A minibinder for the archaeal diversity-generating retroelement protein bAvd

Target, bAvd: MQDLKLFQKSYDFYEEVYPTLKNFPQSERFVMVQKIQDSFLEFISHIISARKASNTLHHLRKADRELEKTKIFFRLSRDLGFISSGQHENISEDLVELGKMLGGWIENEK

Starting binder: DLEGLERITREVAGDFGPSDEVDRALREPTPEEKVRAVLAVFNRYAARSEDPDDARIGYEMGRLFARGVDLLQ

Predicted structure:
């Protein structure tokens, strides 16, 4: 199932990145960590809604926007020195994979 | 703050069905009590689900909430 596979990969990503986010400087947790968490959890929420609701494509497109915001926030985190270039490379590869899975689901729903 | 996390958690609960229980759990006075209550709600919902995919999503959503609270503390 496309929906469950994407959800499971997204959950696994969150669990993998959680320790990295916890290592952000304390003052930045209220700013960058919260932005990353909010955008990524909104992405997950829309994936779940796409599974449960009749408005599947609407939710998938919103999930796509939140995933793009998440990618931007992680790039900014690298640029600000909160994560290394190596950490960002690994995170980016995972987010790109999630984006490809989401894009495939969107194409199937058109 | 926890406002975003709580809003998102309520949205997910609305799709699953335990909206009232999650809303009550989020009224607990401390972040630790909120986590315990929200985990209990999603774990009970997951245990009752006839669809194993919904059960897994339920269990994992409770854990995401707990992780989110910890990150913001």
């Amino acid at each position: 199932m496309q929906d469950l596979k994407l959800f499971q990969k997204s959950y696994d990503f969150y669990e993998e990145v959680y320790p990295t986010l916890k290592n952000f400087p304390q003052s930045e947790r209220f700013v960058m960590v919260q932005k990353i968490q909010d955008s990524f959890l909104e992405f997950i929420s829309h994936i779940i809604s796409a599974r449960k609701a009749s408005n599947t494509l609407h939710h998938l497109r919103k999930a796509d926007r939140e995933l793009e915001k998440t990618k931007i926030f992680f790039r900014l985190s690298r640029d600000l020195g909160f994560i290394s270039s190596g950490q960002h490379e690994n995170i980016s590869e995972d987010l790109v994979e999630l984006g490809k899975m989401l894009g495939g689901w969107i194409e199937n729903e058109k | 703050d926890l406002e975003g996390l709580e809003r998102i958690t309520r949205e997910v609960a609305g799709d699953f069905g335990p909206s009232d229980e999650v809303d009550r759990a989020l009224r607990e006075p401390t972040p630790e009590e909120k986590v315990r209550a929200v985990l209990a709600v999603f774990n009970r919902y997951a245990a009752r689900s006839e669809d194993p995919d919904d059960a897994r999503i339920g269990y994992e959503m409770g854990r995401l909430f707990a992780r989110g609270v910890d990150l913001l503390q």

All structures and binding effects described here are computed predictions, and none has been measured in a laboratory.

Changing the binder's aspartate 53 to isoleucine and arginine 67 to methionine seems to hurt predicted binding badly. Both sit in helix 4. Ile53 touches more of the target and Met67 still lies against target tyrosines, but the salt bridge from position 67 to target Glu15 disappears, as do hydrogen bonds elsewhere to target Gln8 and Tyr14. Added nonpolar contact apparently cannot compensate.

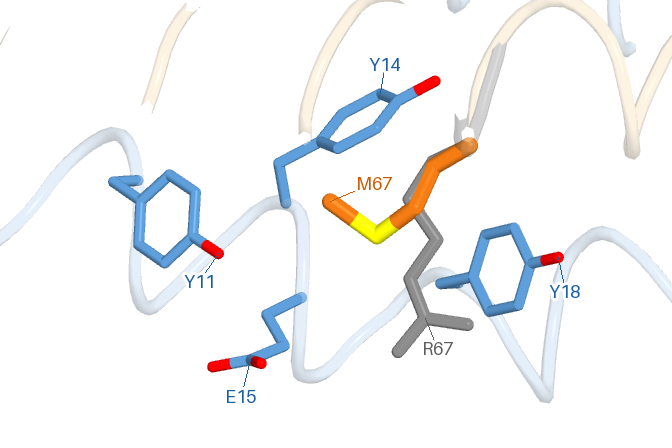
Arginine 67 to methionine, with the old side chain gray, the new one orange, and target Tyr11, Tyr14, Glu15 and Tyr18 blue. Throughout, dashed lines are the polar contacts of just the one model drawn; only those that persist from model to model count as bonds in the text.

When arginine 7 to lysine and aspartate 53 to glutamate are modeled, the complex is essentially unaffected. Both edits preserve charge: Lys7 in helix 1 keeps the salt bridge to target Glu42, and Glu53 adds one to target Arg51. The starting sequence remains the working design.

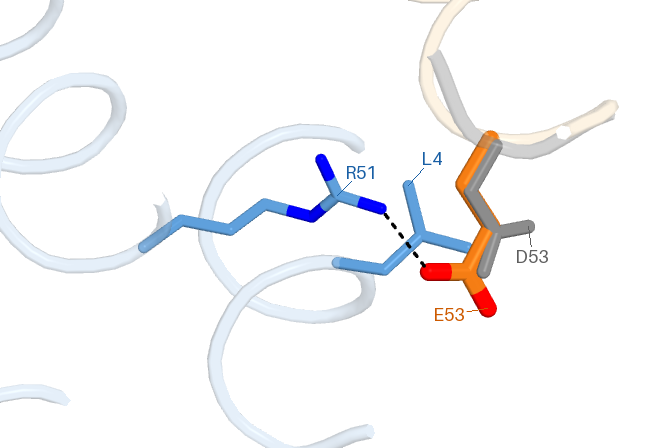
Aspartate 53 to glutamate, beside target Leu4 and Arg51.

For predicted binding, glutamate 11 to valine with leucine 72 to isoleucine is detrimental. Val11 removes a negative charge near target Glu42 but makes little contact itself. Position 72 shifts from target Gln34 to Gln37, and the backbone of binder Gly68 loses its hydrogen bond to target Tyr14, which may outweigh the relief of repulsion.

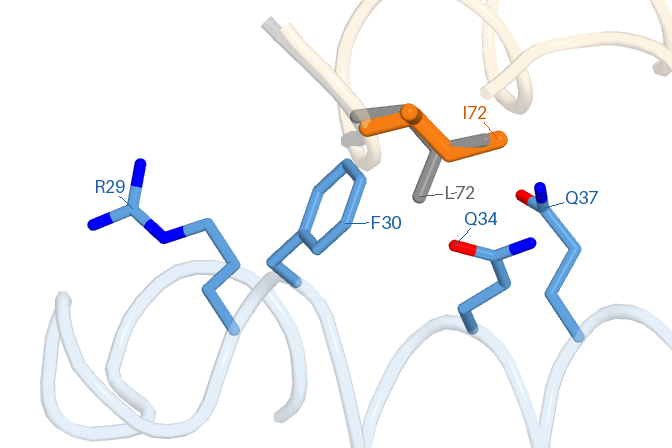
Leucine 72 to isoleucine, near target Gln34 and Gln37.

With arginine 7 to lysine and glutamate 60 to aspartate, the binder is expected to rank far below the working design. No reliable bound arrangement emerges. Since Lys7 is tolerated in the earlier pairing, suspicion falls on Asp60, perhaps too short to lie against target Phe7 and Tyr11 as glutamate does.

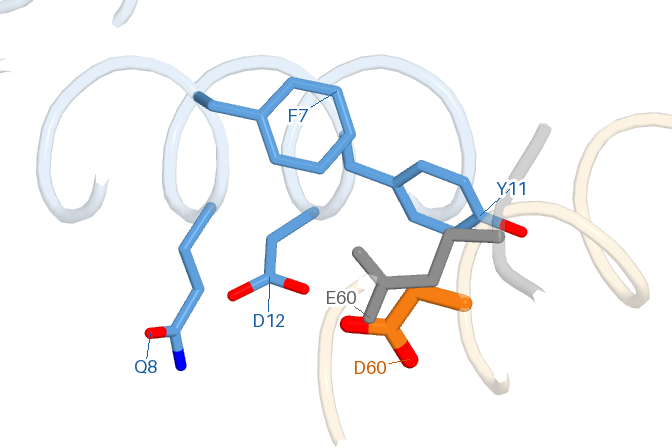
Glutamate 60 to aspartate, with target Phe7, Gln8 and Tyr11.

Glycine 68 to tyrosine with leucine 72 to methionine produces much looser predicted binding, and the binder's placement becomes uncertain. Gly68 brings the helix backbone within hydrogen-bonding distance of target Tyr14, so there may be no room for a ring. Replacing Leu72, which rests on target Gln34, could also contribute.

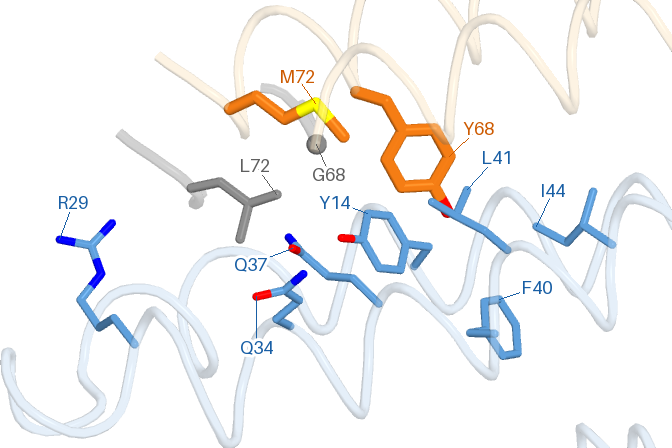
Glycine 68 to tyrosine and leucine 72 to methionine, with target Tyr14, Gln34 and Gln37.

Changing leucine 5 to tyrosine and methionine 61 to phenylalanine appears to weaken computed binding greatly, leaving no trustworthy complex. In the working design, Leu5 grazes target Gln37, Asp38 and Leu41, while Met61 meets target Ile48. Rigid rings may fit poorly where these aliphatic chains sit.

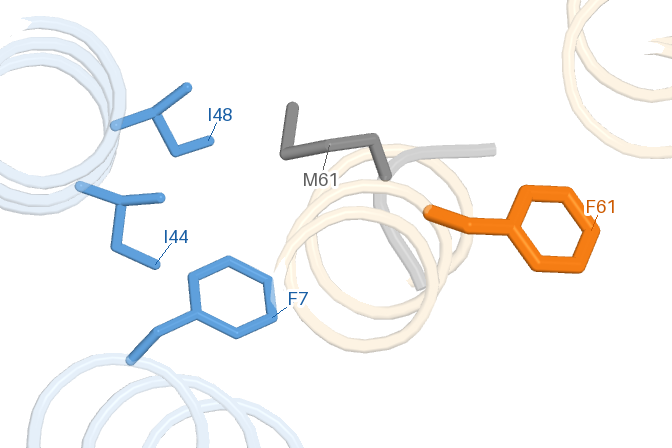
Methionine 61 to phenylalanine, overlaid on the earlier pose, with target Phe7, Ile44 and Ile48.

Modeling arginine 67 to lysine with leucine 71 to lysine strongly destabilizes the complex, and its geometry is unresolved. Leu71 normally nestles among target Tyr18, Leu21, Lys22 and Val33, a largely nonpolar site with a positive charge that probably disfavors lysine. Lys67 keeps its charge but lacks the flat guanidinium group that suits aromatic neighbors.

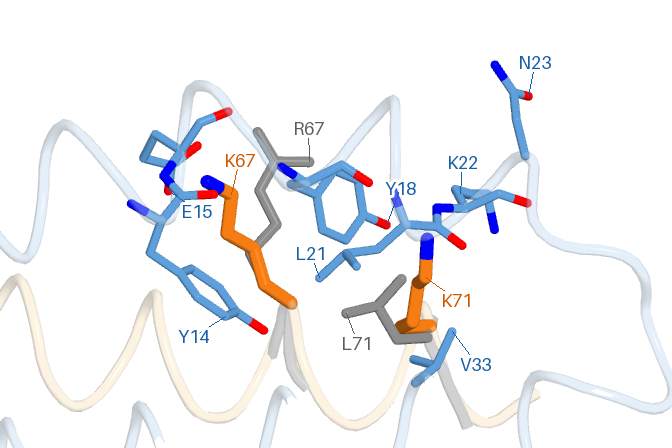
Leucine 71 and arginine 67 each changed to lysine, overlaid on the earlier pose, with target Glu15, Tyr18, Leu21 and Lys22.

Arginine 7 to leucine with aspartate 53 to proline is highly detrimental to predicted binding. There is no dependable structure to inspect, but leucine cannot form the salt bridge to target Glu42, and proline may alter the start of helix 4 beside target Leu4.

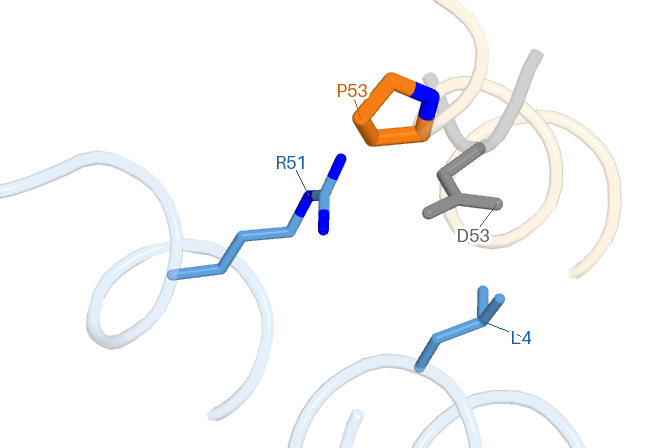
Aspartate 53 to proline, overlaid on the earlier pose, with target Leu4 and Arg51.

With aspartate 1 to lysine and leucine 71 to lysine, the variant is predicted to fall far below the working design. Again a Lys71 binder cannot be placed reliably. Asp1 bonds to target Gln34 through backbone, so the lost leucine packing seems the likelier cause, although neither edit is tested alone.

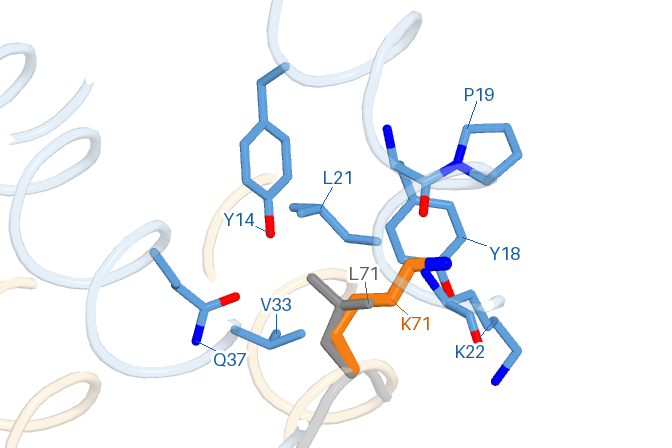
Leucine 71 to lysine, overlaid on the earlier pose, with target Tyr18, Leu21, Lys22 and Val33.

Arginine 67 to alanine with leucine 71 to isoleucine yields much weaker computed binding. Ala67 reaches only target Tyr18, giving up Tyr14 and Glu15, while Ile71 loses target Lys22 and Val33. Nonpolar character alone seems insufficient here without the right length and shape.

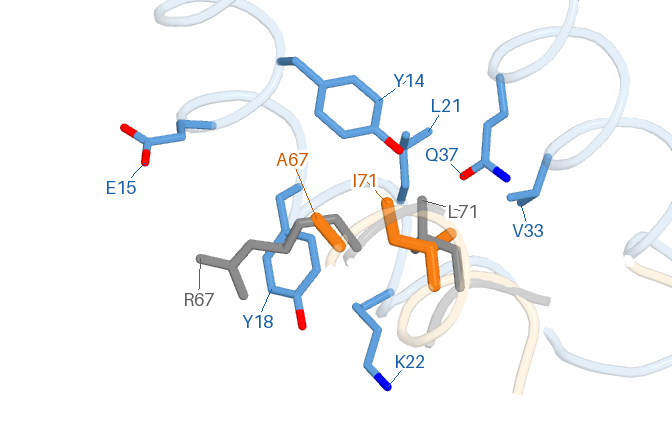
Leucine 71 to isoleucine and arginine 67 to alanine, with target Tyr14, Glu15, Tyr18 and Val33.

Changing glutamate 60 to lysine and leucine 64 to isoleucine seems to help predicted binding. Lys60 still lies against target Phe7 and Tyr11, though without the hydrogen bond to Gln8. Ile64 keeps target Tyr11 and Tyr14 and trades Ile44 for Leu41. A better nonpolar fit is plausible, but the contacts do not show which edit helps. Both enter the working design.

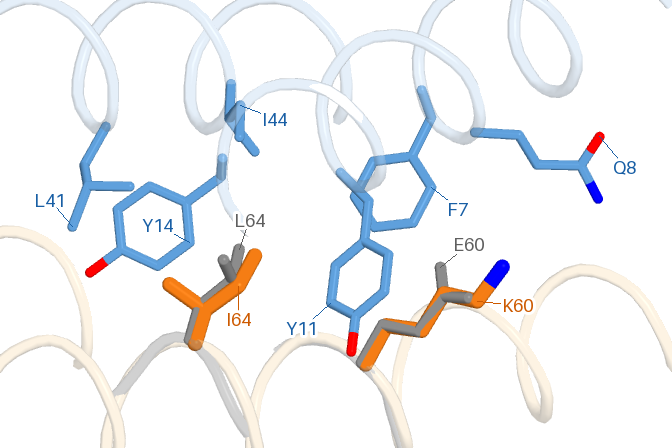
Leucine 64 to isoleucine and glutamate 60 to lysine, with target Phe7, Tyr11, Leu41 and Ile44.

When glutamate 11 to arginine and lysine 60 to leucine are modeled, the complex is about as stable as before. Arg11 turns a like-charge pairing with target Glu42 into a salt bridge, while binder Ile8 loses target Asp38. Leu60 retains both aromatic contacts, suggesting that packing matters more than charge there. Neither edit is kept.

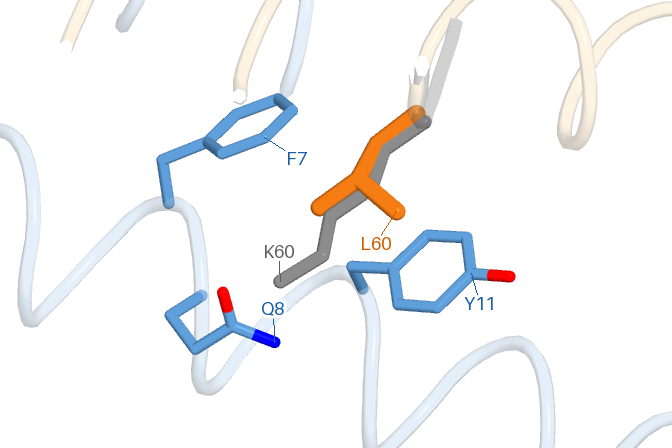
Lysine 60 to leucine, with target Phe7, Gln8 and Tyr11.

For computed binding, arginine 67 to histidine with aspartate 70 to serine is unfavorable. His67 stays against target Tyr14 and Tyr18, and Ser70 hydrogen-bonds to target Tyr18 and Lys22. However, these positions lose their salt bridges to target Glu15 and Lys22, and a bridge from binder Arg63 to target Glu15 apparently does not cover the loss.

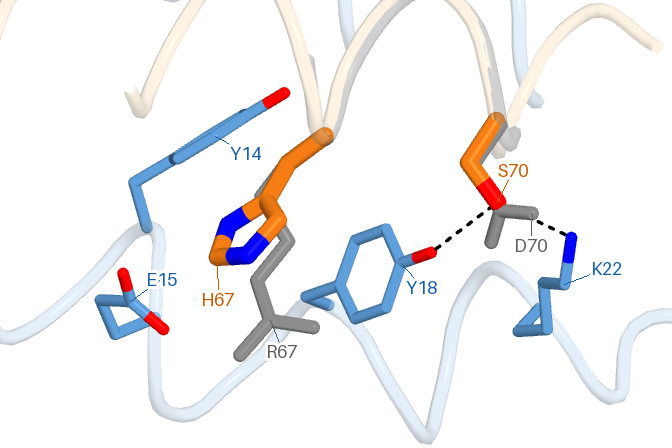
Arginine 67 to histidine and aspartate 70 to serine, with target Tyr14, Glu15, Tyr18 and Lys22.

With glutamate 11 to histidine and phenylalanine 16 to glutamate, the binder is expected to trail the working design by a wide margin. His11 hydrogen-bonds to target Ser45 and Ser49, while Glu16 makes no lasting contact. Phe16 only brushes target Lys52 in the working design, so the contacts leave this large drop unexplained.

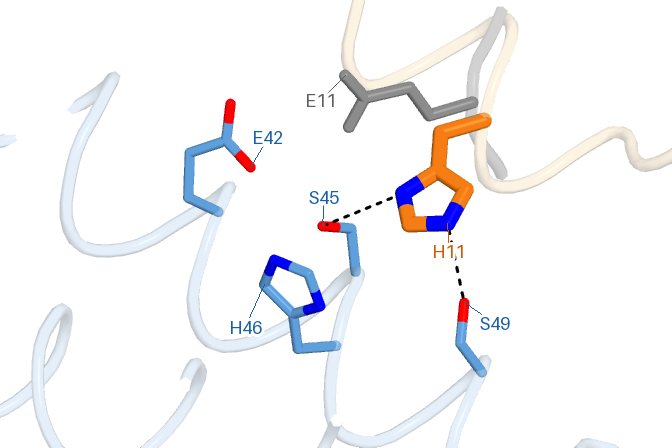
Glutamate 11 to histidine, with target Glu42, Ser45 and Ser49.

Leucine 5 to glycine with aspartate 53 to serine gives far looser predicted binding. The interface changes little: Ser53 still meets target Leu4, and position 5 loses only glancing contacts. Glycine may destabilize helix 1, or a negative charge near target Arg51 may matter.

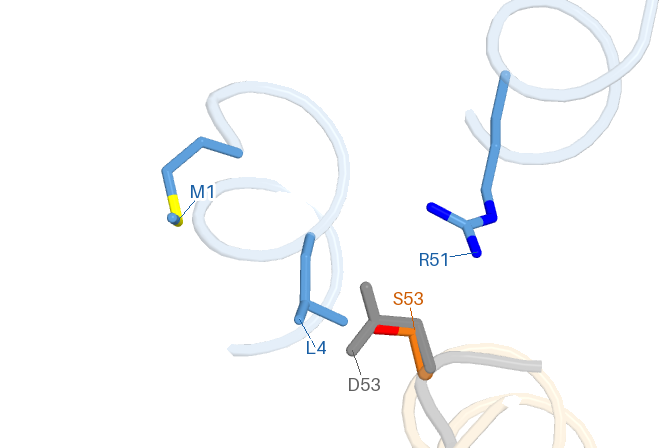
Aspartate 53 to serine, with target Met1, Leu4 and Arg51.

Changing leucine 5 to valine and leucine 71 to glutamate appears to harm modeled binding severely. Val5 remains peripheral. Glu71 gains hydrogen bonds to target Tyr14 and Gln37, but binder Arg67 loses its packing against that tyrosine. Stripping water from a carboxylate beside target Leu21 probably costs more than the new bonds return.

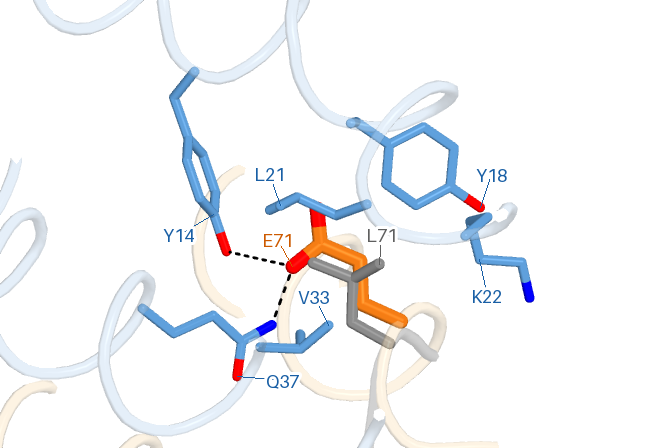
Leucine 71 to glutamate, with target Tyr14, Tyr18, Leu21 and Gln37.

When aspartate 1 to serine and glutamate 3 to arginine are modeled, the complex is stabilized. Ser1 restores a backbone hydrogen bond to target Gln34, and distant binder Arg63 regains its bonds to target Tyr11 and Glu15. Position 3 has no persistent target contact before or after. A less negative amino terminus may suit target Asp38 and Glu42, which face helix 1. Both edits join the working design.

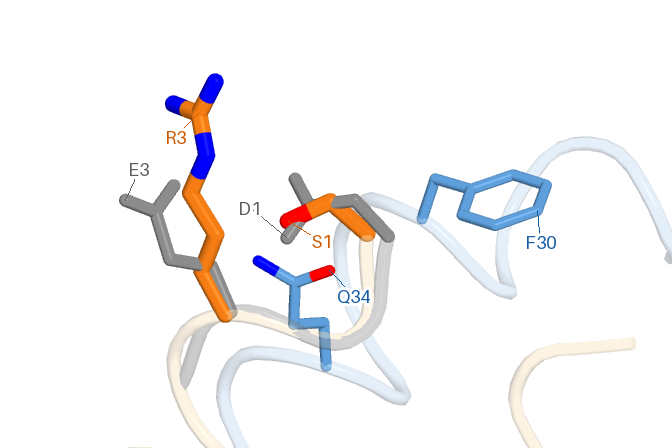
Aspartate 1 to serine and glutamate 3 to arginine, with target Phe30 and Gln34.

Glutamate 6 to aspartate with arginine 63 to lysine is detrimental to predicted binding. Neither residue at position 6 steadily engages the target. Lys63 touches target Tyr11 but lacks arginine's hydrogen bond to it and salt bridge to target Glu15, the likelier source of the loss.

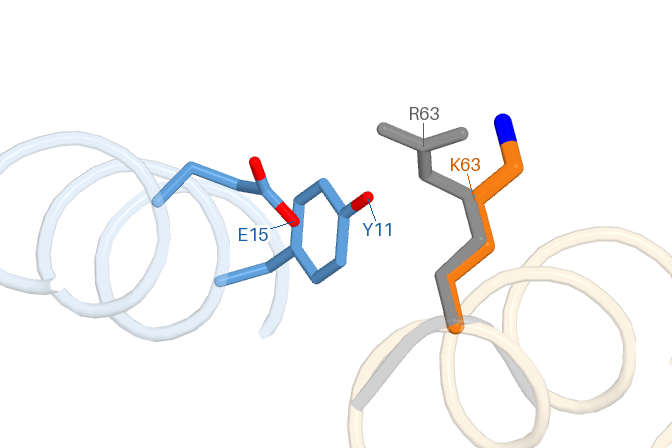
Arginine 63 to lysine, with target Tyr11 and Glu15.

The best design carries Ser1, Arg3, Lys60 and Ile64 and is predicted to bind far better than the start: SLRGLERITREVAGDFGPSDEVDRALREPTPEEKVRAVLAVFNRYAARSEDPDDARIGYKMGRIFARGVDLLQ

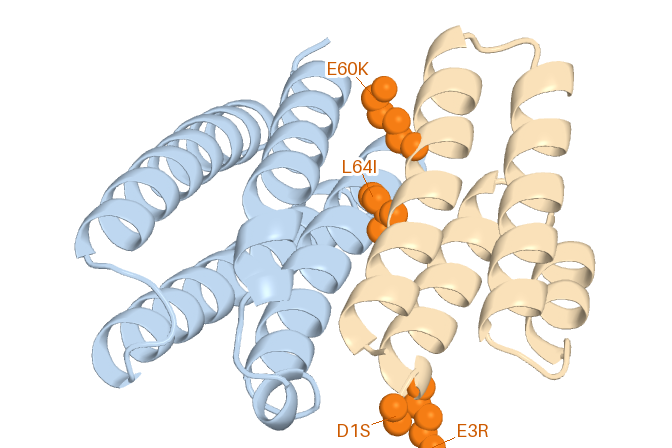
The final complex, with the target pale blue, the binder pale orange, and side chains that differ from the start as orange spheres.

The predictions favor a binder whose helix 4 covers target Phe7, Tyr11, Tyr14 and Tyr18. That means enough hydrocarbon at position 60, as in lysine or leucine, with isoleucine at 64, glycine at 68 and leucine at 71. Arginines at 63 and 67 pair with target Glu15, aspartate at 70 with target Lys22, and acids at 51 and 54 with target Arg51. An acid also seems preferred at 53. Nonpolar binder residues 8, 12, 16, 57 and 61 cover target Leu41 and Ile48, while a positive residue at 7 meets target Glu42 and a less acidic amino terminus appears useful.

Because the edits come in pairs, these individual preferences remain inferences. The predictions argue against charge or altered branching at binder position 71, shorter replacements for the two arginines, aspartate at 60, rings at 61 or 68, and replacing Leu5 or Phe16 merely because their target contacts look slight.